Designing a nanobody against a Phenylobacterium cupin domain-containing protein

The target is a cupin domain-containing protein from Phenylobacterium, possibly one domain of it: MAHLAVKNVSTLNLASLAQELSGAWGRSVLGDVGGVKLKLFRTDGQGLDPEVHEDWAEALLMVEGDLTLVLDGEDVRLSAGDLQLIPAGCVHAIRPGAKAAFLLFDPEP

The starting nanobody, numbered sequentially along the chain: QVQLVESGGGLVQAGGTLKLSCAASGSISSFKSIAWYRQAPGKQRELVASIIGRGTLYYADSVKGRFTISKDNAENTLYLRMNSLKPEDTAVYYCKAGPSSSFGRDGYWGQGTQVTVSS

Every structure and outcome here is a computed prediction, with no measured affinity behind it.

What does K32R do in CDR1, where the binder's Lys32 grazes target His53, Trp56 and Glu108? The mutation is predicted to be tolerated, and the starting design remains the reference. Arginine only brushes target Val52, Glu54 and Trp56, probably exchanging one marginal positive side chain for another.

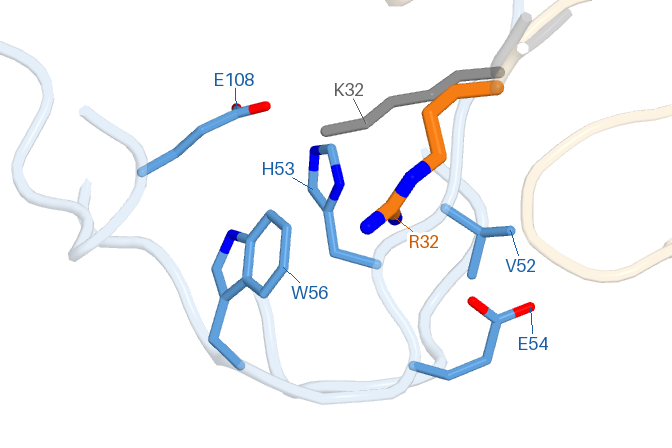
K32R beside target Val52, His53, Glu54, Trp56 and Glu108, with the old side chain gray, the new orange and the target blue. The close-ups each come from a single predicted structure, whose polar contacts are dashed; only those that persist from model to model count as bonds in the text.

How does G53K+R54H fare in CDR2? Binder Gly53 skims target Val52 and Glu54, while Arg54 packs on Glu54, makes a backbone hydrogen bond to it and forms a salt bridge with Asp55. The pair is predicted to be damaging. The pose shifts and neither new residue holds a steady contact, so the lost arginine interactions plausibly contribute.

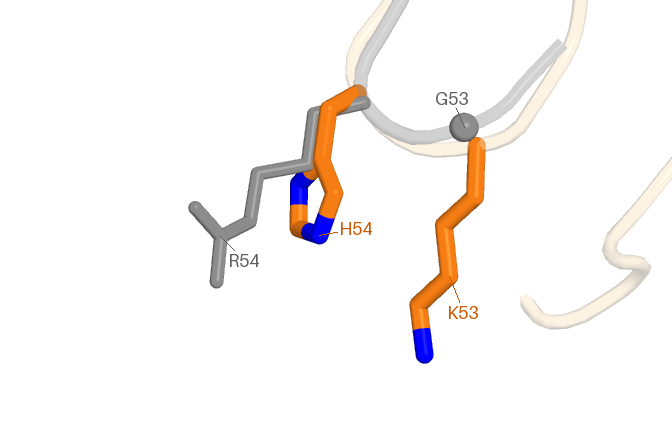
G53K+R54H, with the old binder laid onto the new pose.

What about I52M+G53N, which replaces that glycine and the isoleucine resting on target Pro50, Glu51, Val52 and Val91? This candidate is predicted to be damaging. In a shifted pose, methionine lies against target Val52 and Glu54, and asparagine hydrogen-bonds to Asp55. These contacts apparently cannot replace the original fit.

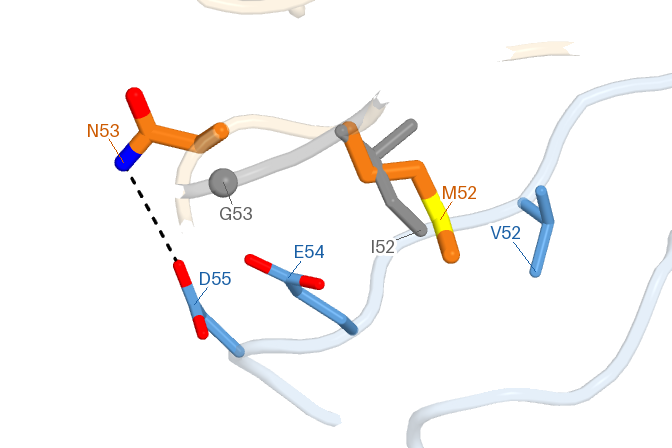
I52M+G53N near target Val52, Glu54 and Asp55, with the old binder laid onto the new pose.

How does G53V+F103Y compare? Besides Gly53, it changes CDR3's Phe103, which nestles among target Trp25, Phe41, Leu48, Ile94, Phe102 and Leu104. It is predicted to be severely damaging, and no reliable pose emerges. A hydroxyl may suit that hydrophobic pocket poorly, but valine could equally be responsible.

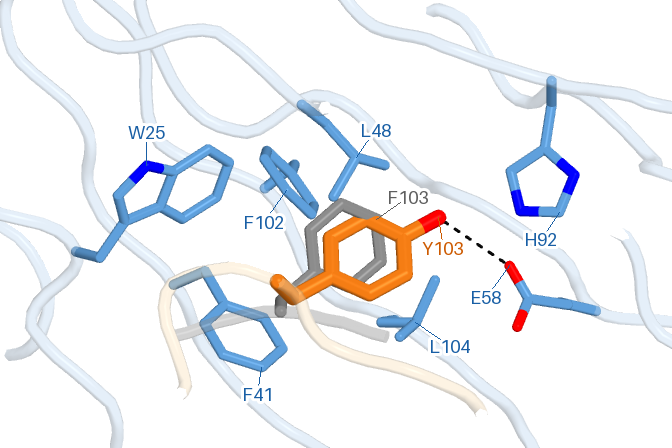
F103Y among target Trp25, Phe41, Leu48, Phe102 and Leu104.

What happens with S33V+S101R? Binder Ser33 has no stable contact, and Ser101 lightly touches target Glu51 and Glu108. The combination is predicted to be tolerated, leaving the reference unchanged. Valine makes no lasting contact, while arginine forms salt bridges with target Glu51, Glu58, Asp106 and Glu108 and hydrogen-bonds to His53. The cost of stripping water from these charges may cancel the gain.

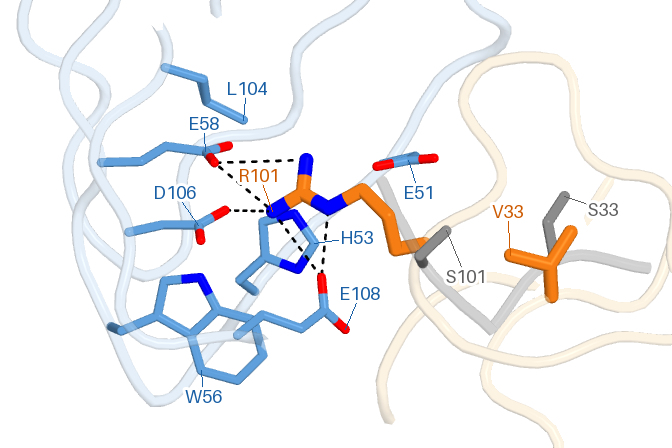
S33V+S101R, with target Glu51, His53, Glu58, Asp106 and Glu108.

And S33R+T56P, changing the same serine and a CDR2 threonine that brushes target Val52, Glu54 and Val91? Together they are predicted to be severely damaging, with no dependable pose. Arginine might crowd the interface, or proline might distort the loop.

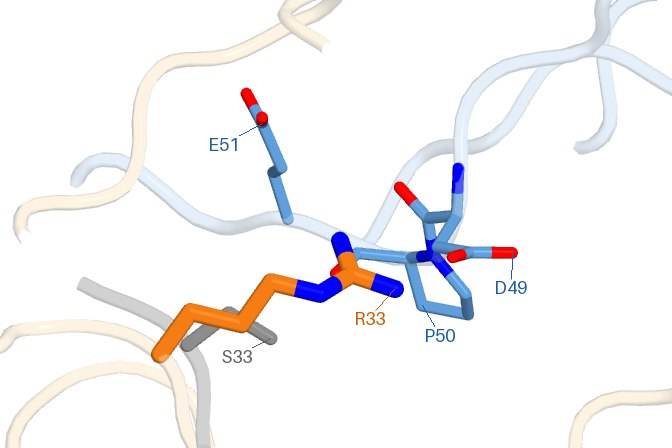
S33R near target Asp49, Pro50 and Glu51, laid onto the earlier design's pose.

What does G53T do alone, at the glycine skimming target Val52 and Glu54? It is predicted to be highly damaging, and the binder cannot be placed with confidence. Since the valine, lysine and asparagine candidates also suffer, this turn probably needs glycine's small size or backbone freedom.

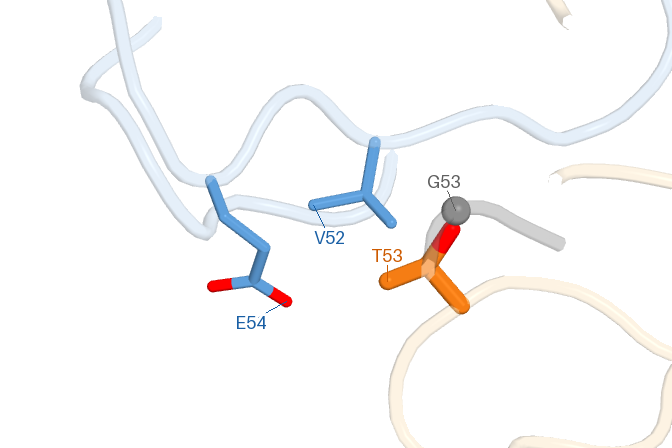
G53T beside target Val52 and Glu54.

How does I52V affect the binder's hold on target Pro50, Glu51, Val52 and Val91? The mutation is predicted to be damaging. Valine keeps Pro50 and Val52 but loses Glu51 and Val91, suggesting that isoleucine's extra carbon provides useful reach.

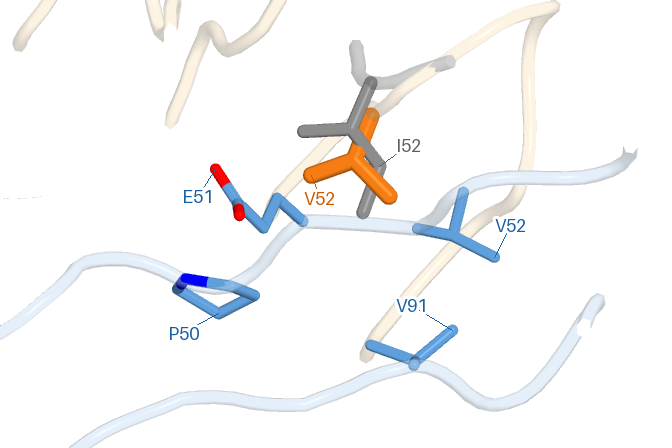
I52V with target Pro50, Glu51, Val52 and Val91.

What follows from R54D+S102Y, replacing the arginine paired with target Asp55 and the CDR3 serine hydrogen-bonded to Glu108? Heavy damage is predicted, with no trustworthy pose. Aspartate could be repelled by the acidic target loop, and tyrosine may be too bulky for the serine's place.

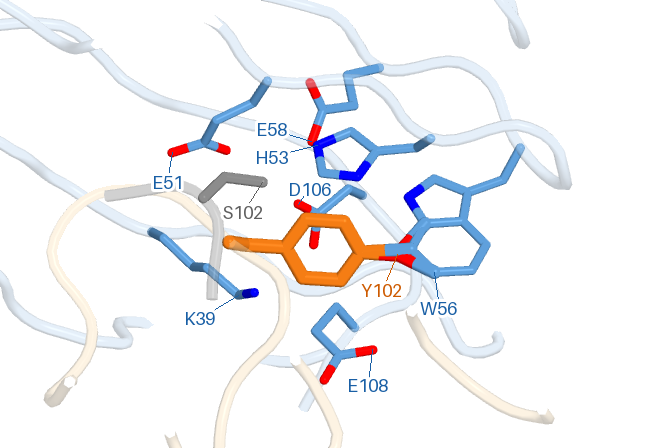
S102Y near target Lys39, Glu51, His53, Glu58, Asp106 and Glu108.

What about I34L, at a CDR1 residue with no steady target contact? It is predicted to be advantageous and becomes the reference. Leucine does not engage the target either, so the contacts offer no explanation; altered packing within the nanobody is one possibility.

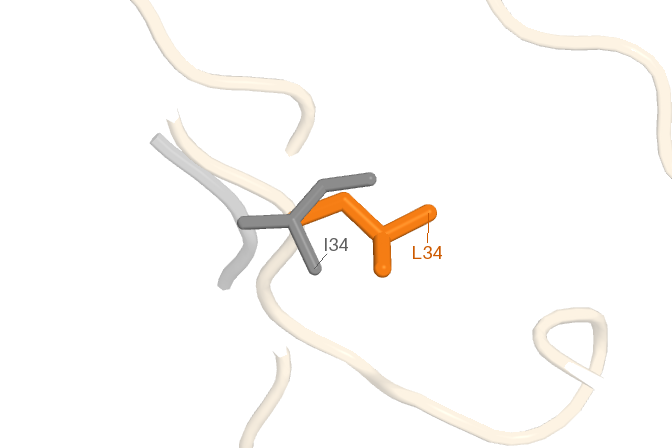
I34L, with no target residue close enough to draw.

How does R54D+S101K fare? Binder Arg54 holds target Glu54 and Asp55, while Ser101 grazes Glu51, His53 and Glu108. The candidate is predicted to be damaging. Lysine forms salt bridges with target Glu58 and Asp106 and hydrogen-bonds to His53, but aspartate loses the Asp55 bridge and puts negative charge beside Glu54. That reversal likely outweighs anything lysine adds.

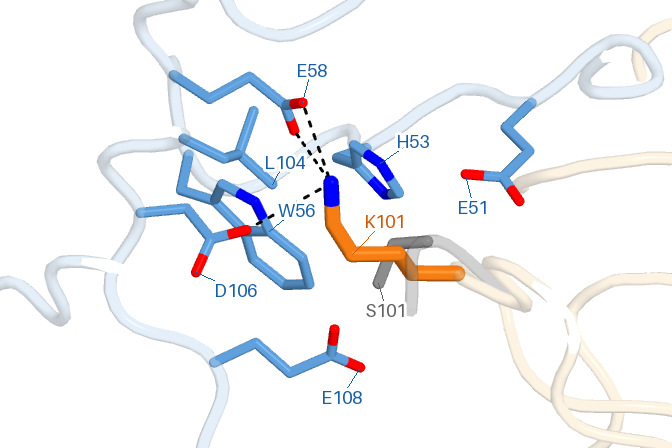
S101K among target Glu51, His53, Glu58, Asp106 and Glu108.

What does G53H bring to the glycine next to target Val52 and Glu54? Histidine is predicted to be severely damaging, yielding no reliable pose. An unbranched attachment to the backbone fares no better than threonine, reinforcing the inference that side chains fit poorly here.

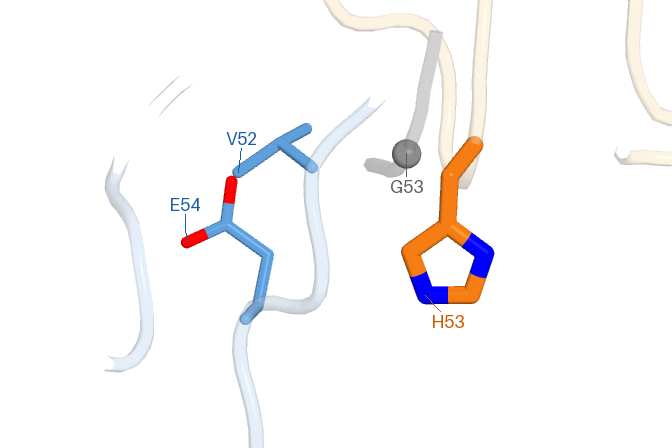
G53H beside target Val52 and Glu54.

How about R105M, at a CDR3 arginine lacking stable contacts in the reference? The swap is predicted to be tolerated, and the reference stands. Methionine also stays unengaged, so the charge seems dispensable in this design.

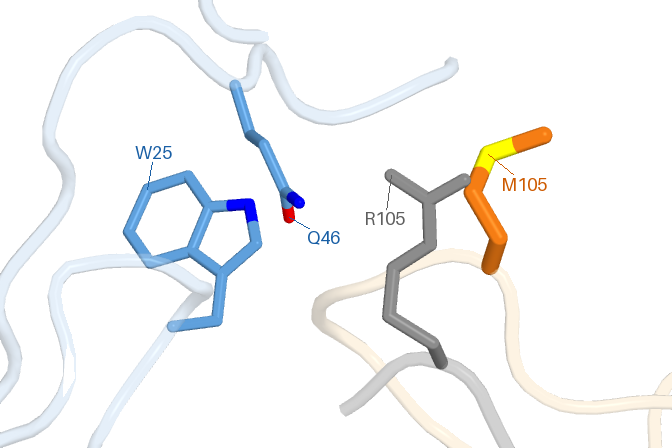
R105M near target Trp25 and Gln46.

What comes of I52Y+S101Y? Binder Ile52 rests on target Pro50, Glu51 and Val52, and Ser101 brushes Glu51, His53 and Glu108. The double mutation is predicted to be damaging. Tyr52 hydrogen-bonds to the backbone of target Pro50 instead of packing on it, and Tyr101 makes a backbone hydrogen bond to Glu108. Despite further new bonds from CDR2 to target Glu54, the rings may fit less well, though their effects cannot be separated.

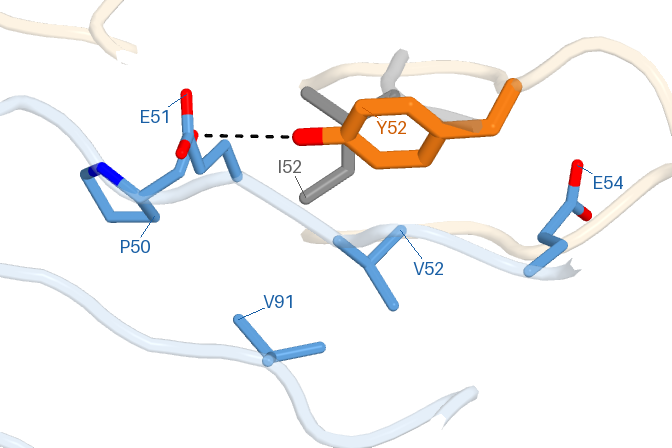
I52Y with target Pro50, Glu51, Val52, Glu54 and Val91.

What does R54I do to the grip on target Glu54 and Asp55? On its own, it is predicted to be damaging. Isoleucine still packs on Glu54, but the backbone hydrogen bond and salt bridge disappear. As with the histidine and aspartate candidates, this suggests that the acidic loop favors a long, positive partner.

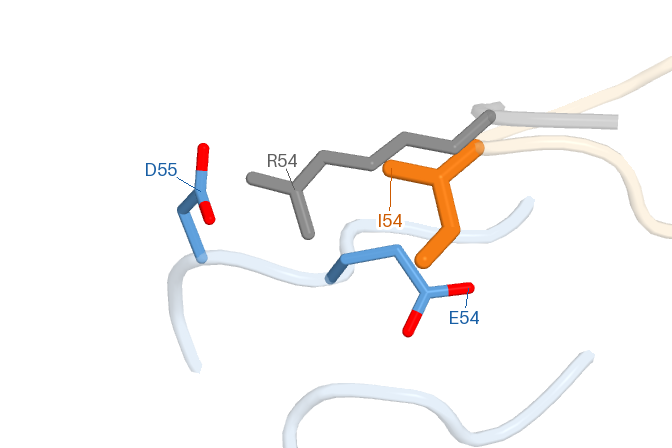
R54I beside target Glu54 and Asp55.

And G104S, at a CDR3 glycine with no lasting contact? This mutation is predicted to be advantageous and joins I34L in the reference. The serine only grazes target Trp25, Leu48 and Glu51, but binder Ser102 gains hydrogen bonds to His53 and Glu58 and a backbone bond to Glu108, while Phe103 stops packing on Trp25. The benefit may come from settling the loop into a different shape.

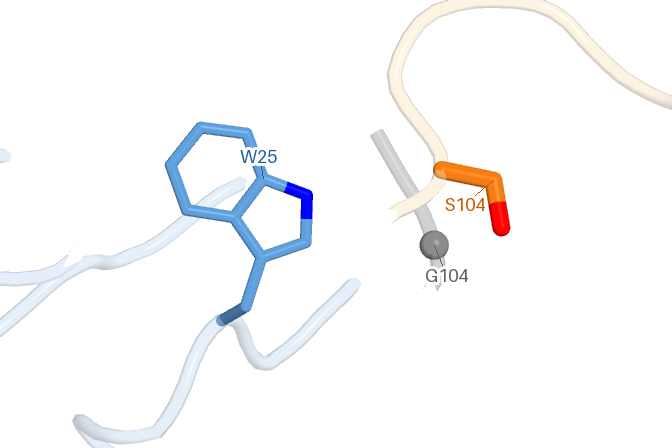
G104S near target Trp25.

How does S102K fare, now that binder Ser102 hydrogen-bonds to target Glu51, His53, Glu58 and Glu108? It is predicted to be severely damaging. Lysine forms salt bridges with Glu51 and Glu58, but binder Phe103 loses its packing on Leu48 and its backbone bonds to Trp25 and Glu51. The long side chain seems to unseat its neighbor despite the complementary charge.

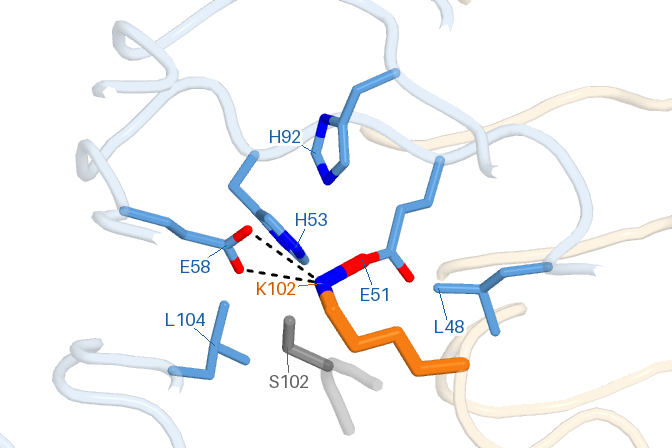
S102K near target Leu48, Glu51, His53 and Glu58, with the old binder laid onto the new pose.

What about S33I+G98Q, at CDR1 and CDR3 positions without steady contacts? The pair is predicted to be advantageous and is carried into the reference. Isoleucine brushes target Pro50 and Glu51, while glutamine makes no stable contact. Binder Ser101 now packs on Glu51 and hydrogen-bonds to His53, as Ser102 releases Glu51, His53 and Glu58. An indirect reshaping of CDR3 is plausible, but neither mutation can be credited alone.

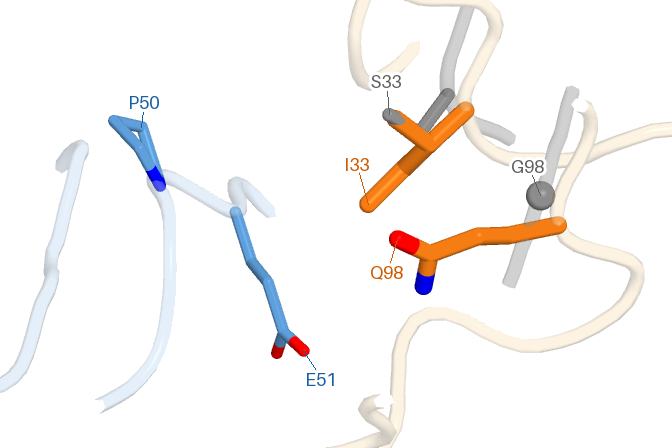
S33I+G98Q, with target Pro50 and Glu51.

What does S102E+F103L do? Binder Ser102 now hydrogen-bonds to target Lys39 and Asp106, and Phe103 fills the pocket lined by Trp25, Phe41, Leu48, Leu60, Ile86, Ile94, Phe102 and Leu104. Severe damage is predicted. Glutamate forms salt bridges with target Arg27 and Lys39, but leucine reaches only Phe41, Leu48 and Phe102, and binder Ser101 and Ser104 lose their hold on Glu51. An underfilled pocket is a likely cause, though glutamate may also displace the loop.

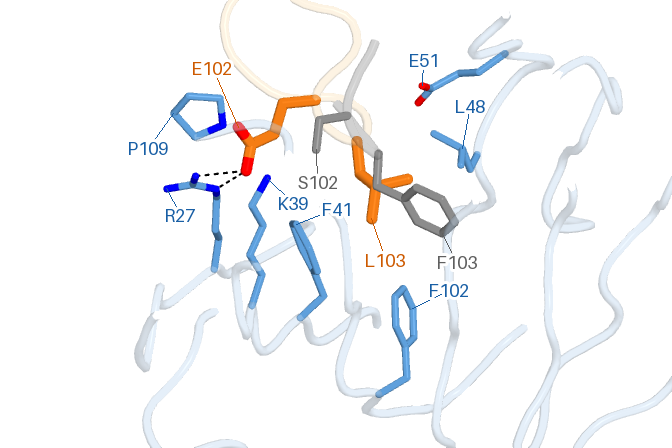
S102E+F103L with target Arg27, Lys39, Phe41, Leu48 and Phe102.

The best design combines S33I+I34L+G98Q+G104S and is predicted to be strongly advantageous over the start, with a confidently modelled interface: QVQLVESGGGLVQAGGTLKLSCAASGSISSFKILAWYRQAPGKQRELVASIIGRGTLYYADSVKGRFTISKDNAENTLYLRMNSLKPEDTAVYYCKAQPSSSFSRDGYWGQGTQVTVSS

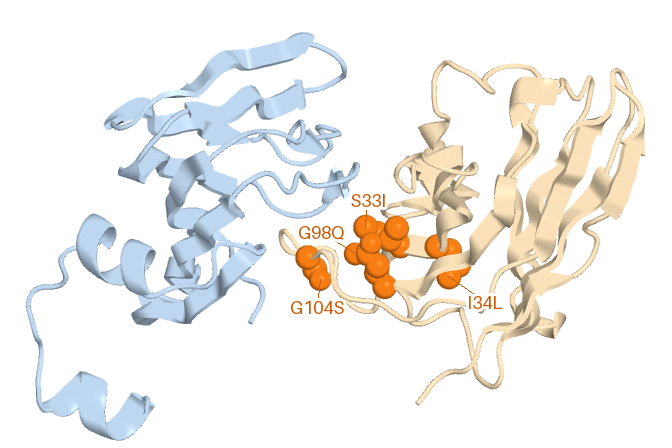
The final complex, with the target pale blue, the binder pale orange and the changed side chains as orange spheres.

What does this target want from a binder? The predictions favor Phe103 in the hydrophobic pocket, flanked by small polar residues: Ser101 bonding to target His53, Ser102 to Lys39 and Asp106, and Ser104 through a backbone bond to Glu51. Binder Arg105 ends up against target Trp25 and Gln46, although methionine is tolerated earlier. In CDR2, they favor Ile52 against target Pro50, Val52 and Val91, glycine at 53, and Arg54 facing Glu54 and Asp55. Framework Tyr37 and Leu47, with CDR2's Tyr58, cover target Asp49 and Pro50, but are never varied.

The predictions disfavor a side chain at binder position 53, losing the positive charge at 54, and a long residue at 102, and every candidate replacing Ile52 or Phe103 fares worse. Extra salt bridges are no guarantee of improvement. The modelled gains come from positions that scarcely touch the target, perhaps by supporting the loops that do.